Designing a minibinder against cytochrome b-c1 complex subunit 6

A tryptophan sits in the middle of the binding site on this target, subunit 6 of the cytochrome b-c1 complex from rosids. Other aromatic side chains lie beside it on a largely helical surface, with charged residues and an aliphatic patch nearby. The binder is a 93-residue minibinder. All structures here are modeled, so every effect on binding is a prediction and not a measurement.

Target sequence: MADEEPVDQKRYLEEACKPKCVKPLLEYQACVKRIQGDESGHKHCTGQYFDYWSCIDKCVAPKLFTKLK

Starting binder: NPPDEFGDIIGKKDPNFDERARKVYKRLAKELDDDDIDDEDILAAILFLVRIAKIKNFKDKKAIRDILKSVLKNPKKDGAIKKYLKTALKQIQ

Predicted starting complex, target first:
């Protein structure tokens, strides 16, 4: 008998959507690597962060919407 | 929130974070006012606005709450989306 523990529906859907957002994930990870050695403090990955999570949210939204109806 | 491998960079330092985030949430607010936007894109915009509002050190939470409240008051928006919005507004107080 398989019972699932209560899980954050949004968090579960985000994990399912990660394979669809590999390109922006790789771009974000490359940015993170580029700035790891930066001591100036002026370099950021804010845009790549937004691009990645926008991709995730656009994938999650239709799946979540079906669960809200 | 973001995975551990990403969250610390956003939470550490971006001196222009508020300006960059402001461009994003103003664009999303315009999309939400477009009568032709479909419900899935409305929900995607809401999800992203909530994500921005939850970011550590974000200072424009009120602007995002105001955008979301405007959606809640719009009679053309779907009731299931409004139900989610009420929950989301509690999370970003």
């Amino acid at each position: 008998m398989a019972d699932e523990e209560p899980v954050d529906q949004k968090r579960y859907l985000e994990e399912a959507c990660k394979p669809k957002c590999v390109k922006p994930l790789l771009e974000y990870q490359a940015c993170v690597k580029r700035i790891q050695g930066d001591e100036s403090g002026h370099k950021h990955c804010t845009g790549q962060y937004f691009d990645y999570w926008s991709c995730i949210d656009k994938c999650v939204a239709p799946k979540l919407f079906t669960k809200l109806k | 929130n973001p995975p551990d491998e990403f969250g610390d960079i956003i939470g550490k330092k971006d001196p222009n974070f508020d300006e960059r985030a402001r461009k994003v949430y103003k664009r999303l607010a315009k999309e939400l006012d477009d009568d032709d936007i479909d419900d899935e894109d409305i929900l995607a915009a809401i999800l992203f606005l909530v994500r921005i509002a939850k970011i550590k050190n974000f200072k424009d939470k009120k602007a995002i709450r105001d955008i979301l409240k405007s959606v809640l008051k719009n009679p053309k928006k779907d009731g299931a989306i409004k139900k989610y919005l009420k929950t989301a507004l509690k999370q970003i107080q």

The tryptophan is target W53. In the starting model, binder helix 3 runs from W53 toward target F65, helices 1 and 2 meet target Y28, Y49 and F50, and helix 5 lies by target L64, F65 and L68. Each mutant is built on the incumbent, the best design so far, and compared with it. All substitutions are in the binder.

1. V50→T gives a hydroxyl to a helix 3 position where the valine has no steady contact with the target. The substitution is predicted to strengthen binding, and the mutant becomes the incumbent. T50 makes no steady contact either. Elsewhere, binder P3 picks up target Y49 and binder A80 picks up target F65 and K69, while binder F6 leaves target L25 and Y28. The benefit may come from a shift in how the binder sits, but the contacts offer no direct explanation.

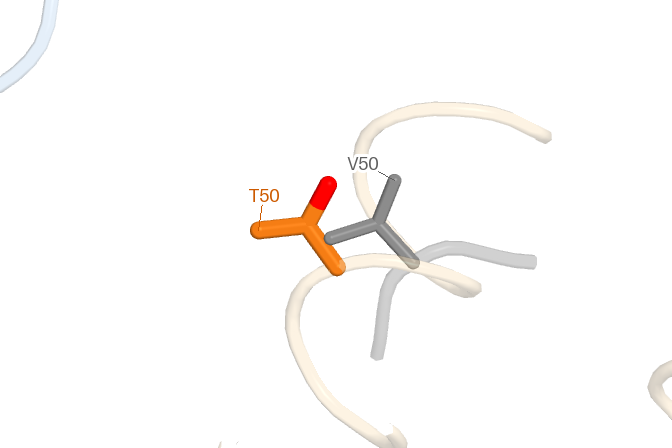
V50→T, with no target residue near enough to draw; in the close-ups the old side chain is gray, the new one orange and target residues blue. Throughout, dashed lines are the polar contacts of just the one model drawn; the discussion ignores those that don't recur across predictions.

2. D14→H alters the loop after helix 1, where the aspartate rests against target H44 and hydrogen-bonds to target T46. This is computed to be unfavorable, so D14 stays. The histidine still reaches H44, but the bond to T46 is gone, as is one from binder R20 to H44. A short carboxylate is a good acceptor for a threonine hydroxyl, and the bulkier ring probably cannot reproduce its geometry.

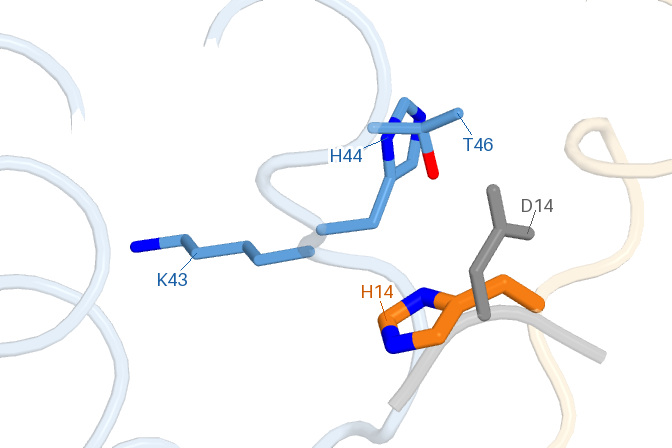
D14→H beside target K43, H44 and T46.

3. A21→M + R51→N changes helices 2 and 3 together. The alanine only grazes target F50, whereas the arginine lies against target W53 and forms salt bridges with target E14 and D57, despite the like charge of target K10 nearby. The mutant is far inferior by the score and is dropped. M21 now contacts F50, though binder F17 loses it. N51 hydrogen-bonds to K10 but gives up the salt bridges and the tryptophan. Losing the arginine is the likelier cause, although the pair does not separate the two effects.

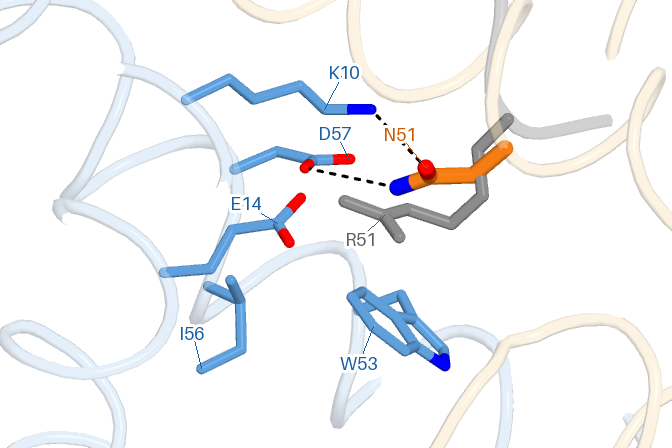
R51→N among target K10, E14, W53, I56 and D57.

4. N1→P replaces the binder's first residue, which makes a backbone hydrogen bond to target Q29. Predicted binding is essentially unchanged, and the incumbent stands. The proline makes a backbone bond to target Y28 instead. A chain end is usually mobile, and trading one such bond for another seems to matter little.

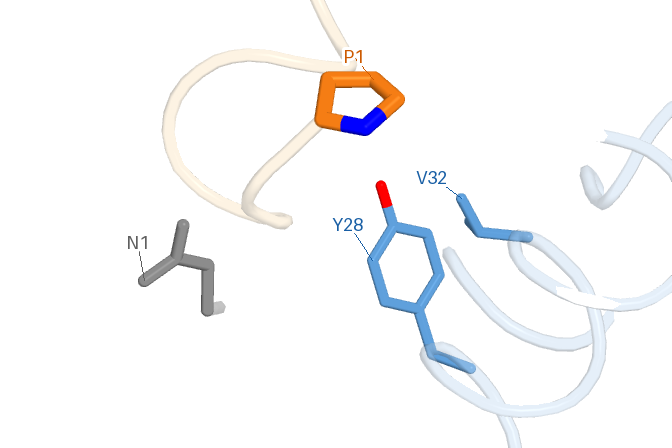
N1→P near target Y28 and V32, with the old binder laid onto the new pose.

5. L43→W enlarges a helix 3 residue that nestles among target A61, L64 and F65. Affinity is expected to fall sharply, and the leucine is retained. The tryptophan keeps A61 and F65 but exchanges L64 for L68. Binder F48 also loses its backbone hydrogen bond with target D57, and binder A80 loses F65. The indole is probably too large for this hydrophobic patch and disturbs the seating of its neighbors.

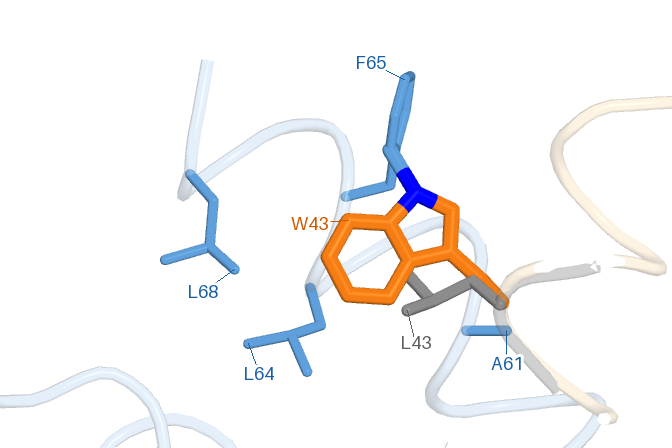
L43→W against target A61, L64, F65 and L68.

6. L47→D + T87→W involves a helix 3 leucine that touches target K10, D57, V60 and A61, and a helix 5 threonine that touches target P6. Together they are predicted to weaken binding, and neither is kept. D47 forms a salt bridge with K10, but it also sits close to the negative D57 and no longer reaches V60 or A61. W87 contacts target P6 and V7. Repulsion and lost hydrophobic contact at position 47 plausibly outweigh the new ion pair, though the tryptophan may share the blame.

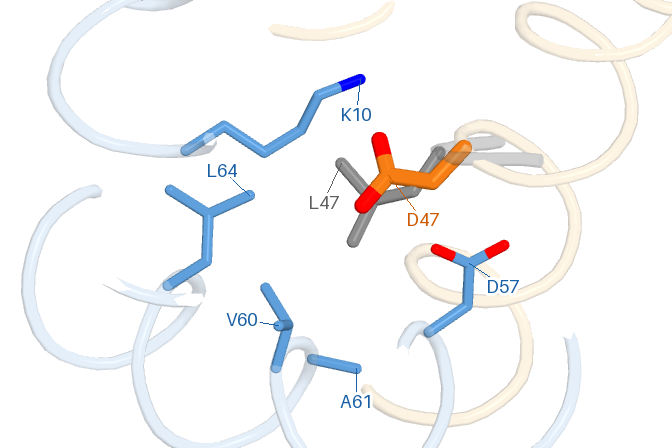
L47→D among target K10, D57, V60, A61 and L64.

7. A44→R + R51→W makes two changes in helix 3. The alanine touches target K58, and the arginine bridges to target E14 and D57 while lying on W53. The combination is computed to be strongly unfavorable and is discarded. R44 spreads over target D57, K58 and A61, and W51 joins the aromatic cluster of target Y49, F50 and W53. The salt bridges from position 51 disappear, which suggests that aromatic contact is a poor replacement for them. Placing R44 next to a lysine could also carry a cost.

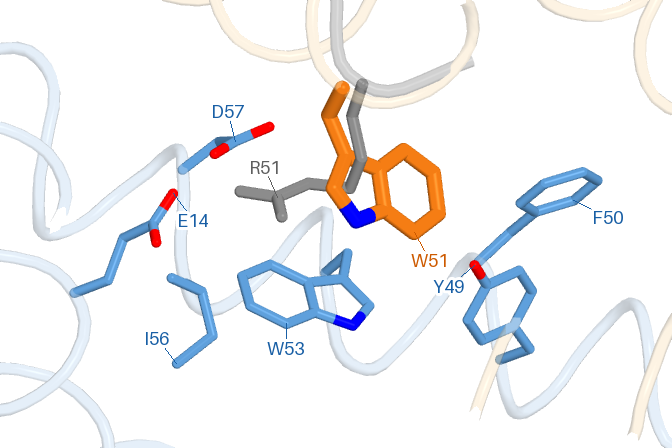
R51→W with target E14, Y49, F50, W53, I56 and D57.

8. Y84→H shrinks a helix 5 ring that spans target P6, L64 and L68. The mutant is inferior by the score, so the tyrosine remains. Histidine holds on to L68 alone, and the salt bridge from binder D78 to target K69 is lost as well. The smaller, more polar ring apparently cannot cover this nonpolar surface.

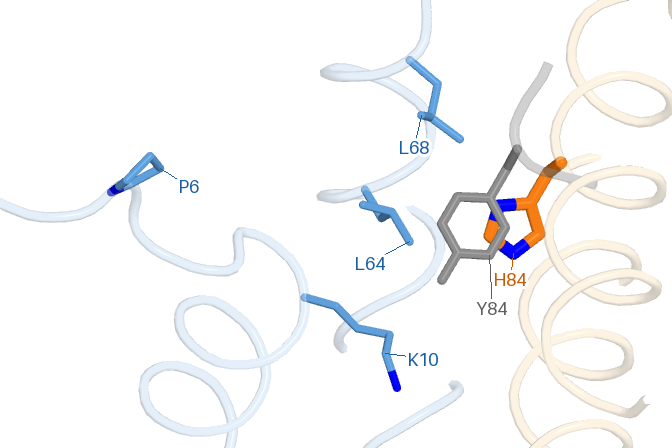
Y84→H near target P6, K10, L64 and L68.

9. P3→N changes a residue in the N-terminal loop that touches target Y28, Y49 and Y52. The substitution is computed to be neutral and is not adopted. The asparagine merely brushes target Y28 and W53, while binder I10 gains target C45 and binder K13 gains target I35. Either those gains compensate or the proline's contacts contribute little.

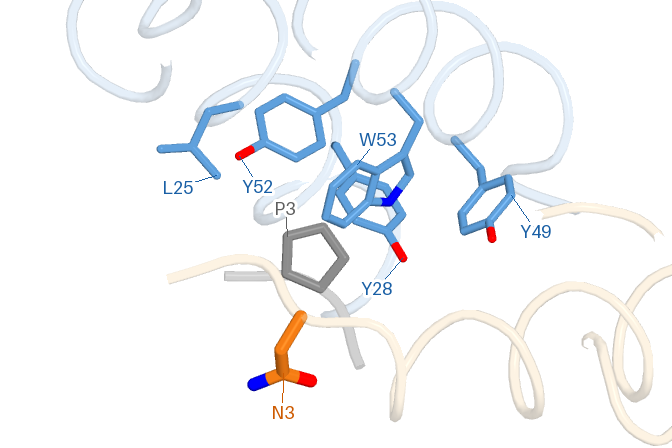
P3→N by target L25, Y28, Y49, Y52 and W53.

10. F6→M + I10→V alters two positions in helix 1. In the incumbent, the phenylalanine has no steady target contact, and the isoleucine touches target Y28, T46 and Y49. The pair is expected to enhance affinity, and this mutant takes over as the incumbent, carrying T50 with it. M6 settles among target Y28, Y49, Y52 and W53, while V10 keeps the isoleucine's partners. Binder D4 gains a hydrogen bond to Y49, and binder K13 gains contact with target I35 and a salt bridge to target D38, although the bridge from binder D78 to target K69 is lost. A flexible methionine probably fits between the rings more easily than a rigid phenyl group, perhaps helped by the smaller valine. Neither substitution is tested alone, so the credit belongs to the pair.

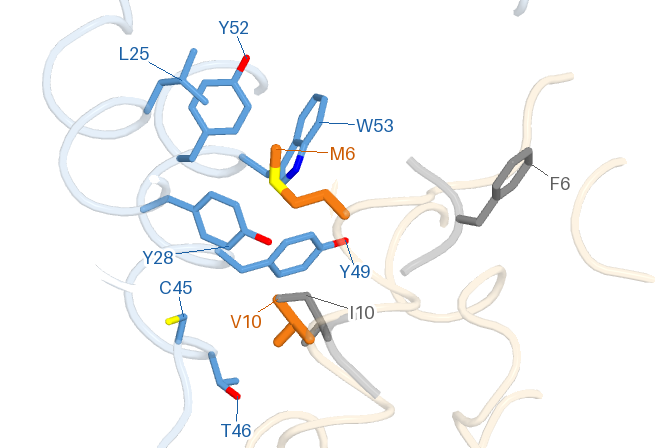
F6→M + I10→V among target L25, Y28, C45, T46, Y49, Y52 and W53.

11. P15→E puts a charge in the loop after helix 1, where the proline rests on target G41. The prediction is for weaker binding, and P15 is kept. The glutamate makes only glancing contact with target H42. Binder M6 loses target Y28 and Y52, which binder P2 now touches, and binder D4 loses its bond to target Y49. The proline may stiffen the loop in a way that helps position helix 1.

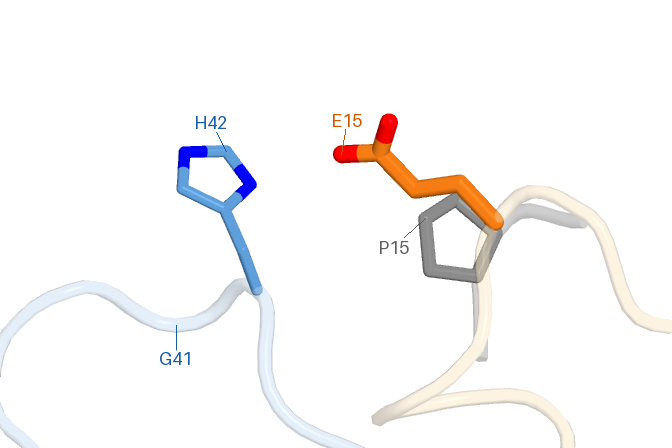
P15→E near target G41 and H42.

12. D14→E adds one methylene to the loop aspartate that touches target H44 and hydrogen-bonds to T46. A large reduction in affinity is expected, and the incumbent is unchanged. The glutamate keeps H44 but misses T46, just as histidine does. Binder M6 also slips from target Y28 and Y52, and the bond from binder D4 to target Y49 breaks. Since the charge is the same, the requirement here seems to be the exact reach of aspartate.

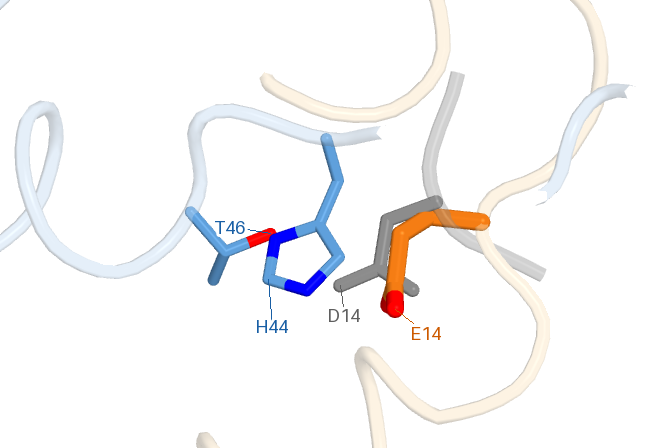
D14→E beside target H44 and T46.

13. G11→A adds a methyl group in helix 1, at a position with no steady target contact. The mutant is about level by the score, and the glycine stays. The alanine does not engage the target either, and the salt bridge from binder K13 to target D38 drops out. That bridge appears to be dispensable, unless alanine's greater helix propensity offsets its loss.

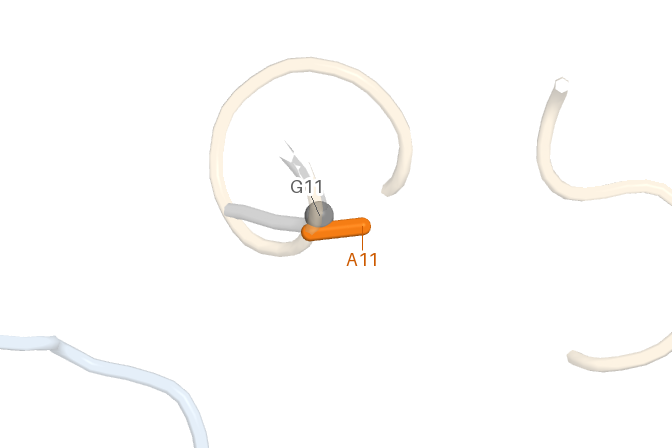
G11→A, with no target residue near enough to draw.

14. T87→A trims the helix 5 residue that touches target P6. No appreciable change in binding is predicted, so the threonine is left in place. Alanine still reaches P6, binder K83 joins it there, and binder Y84 gains target V7 and K10. The threonine's hydroxyl and extra methyl seem to add little at this edge.

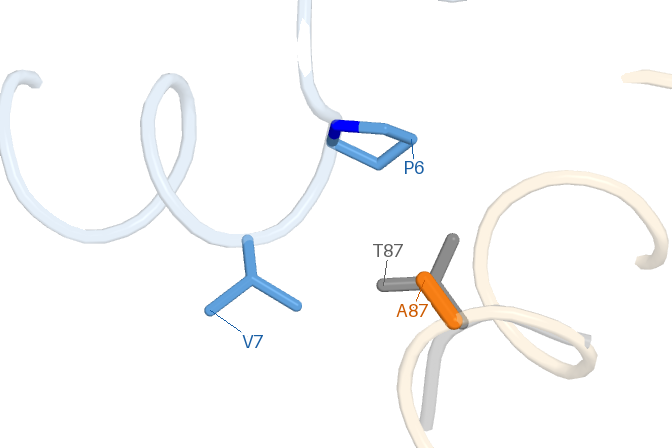
T87→A next to target P6 and V7.

15. R51→Y replaces the helix 3 arginine, which in this incumbent pairs with target E14 and lies against W53, close to K10. The substitution is predicted to weaken binding greatly and is rejected. Tyrosine keeps W53 and hydrogen-bonds to target E14 and D57, but it cannot form a salt bridge. Binder K13 also loses target I35 and D38. With no second substitution involved, this is the clearest sign that the acidic patch favors a positive charge, consistent with the asparagine and tryptophan mutants.

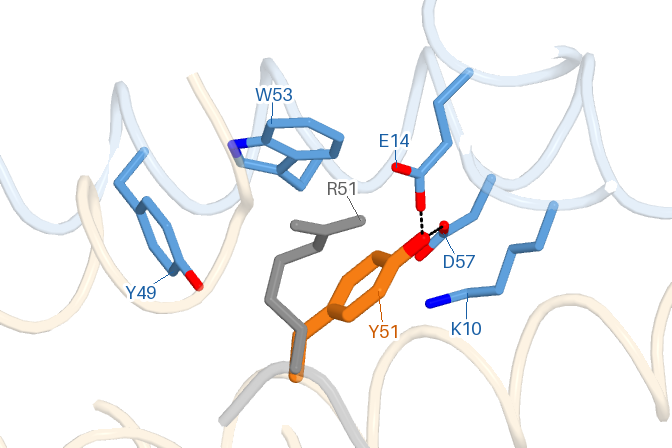
R51→Y among target K10, E14, Y49, W53 and D57.

16. Q91→E introduces a charge near the end of helix 5, where the glutamine touches target V7. Expected affinity is about the same, and the substitution is not carried forward. The glutamate only skims target V7 and K10, with no salt bridge to the lysine. The position is probably too peripheral to matter much.

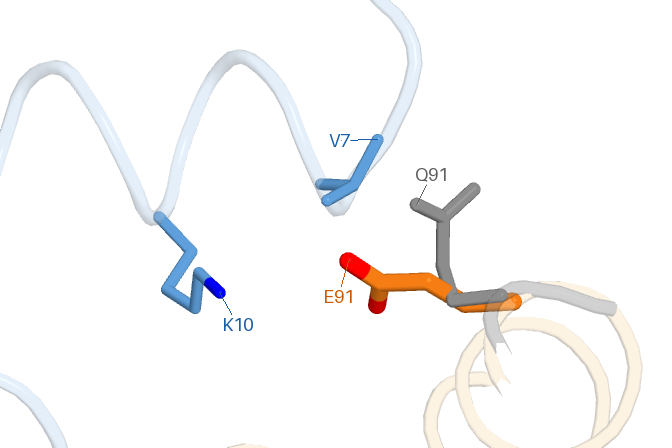
Q91→E near target V7 and K10.

The best design overall is mutant 10, which carries F6→M + I10→V + V50→T. It is far superior to the starting binder by the score, and its interface is predicted with confidence.

Final binder: NPPDEMGDIVGKKDPNFDERARKVYKRLAKELDDDDIDDEDILAAILFLTRIAKIKNFKDKKAIRDILKSVLKNPKKDGAIKKYLKTALKQIQ

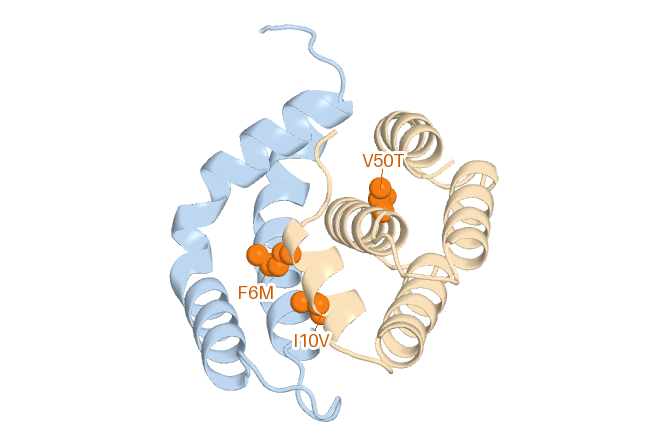
The whole final complex, with the target in pale blue, the binder in pale orange and the side chains that differ from the start as orange spheres.

For this target, the predictions favor an arginine at binder position 51, lying against target W53 and pairing with E14, and an aspartate at 14 to hydrogen-bond with target T46, followed by proline at 15. The target's aromatic cluster of Y28, Y49, Y52 and W53 is best served by methionine at 6 together with valine at 10. Its nonpolar stretch from V60 to L68 favors leucine at 43, probably leucine at 47, and a large ring such as tyrosine at 84. Threonine is preferred to valine at 50, though it makes no steady contact. Binder F17 and F48 also cover target F50 in the model, but their importance is untested.

The predictions argue against a neutral residue at 51, a longer or bulkier one at 14, tryptophan at 43, a smaller polar ring at 84 and, less certainly, an acid at 47 beside target D57. Binder positions 1, 3, 11, 87 and 91 each accept a substitution with little computed effect, so they look like the safest places to vary.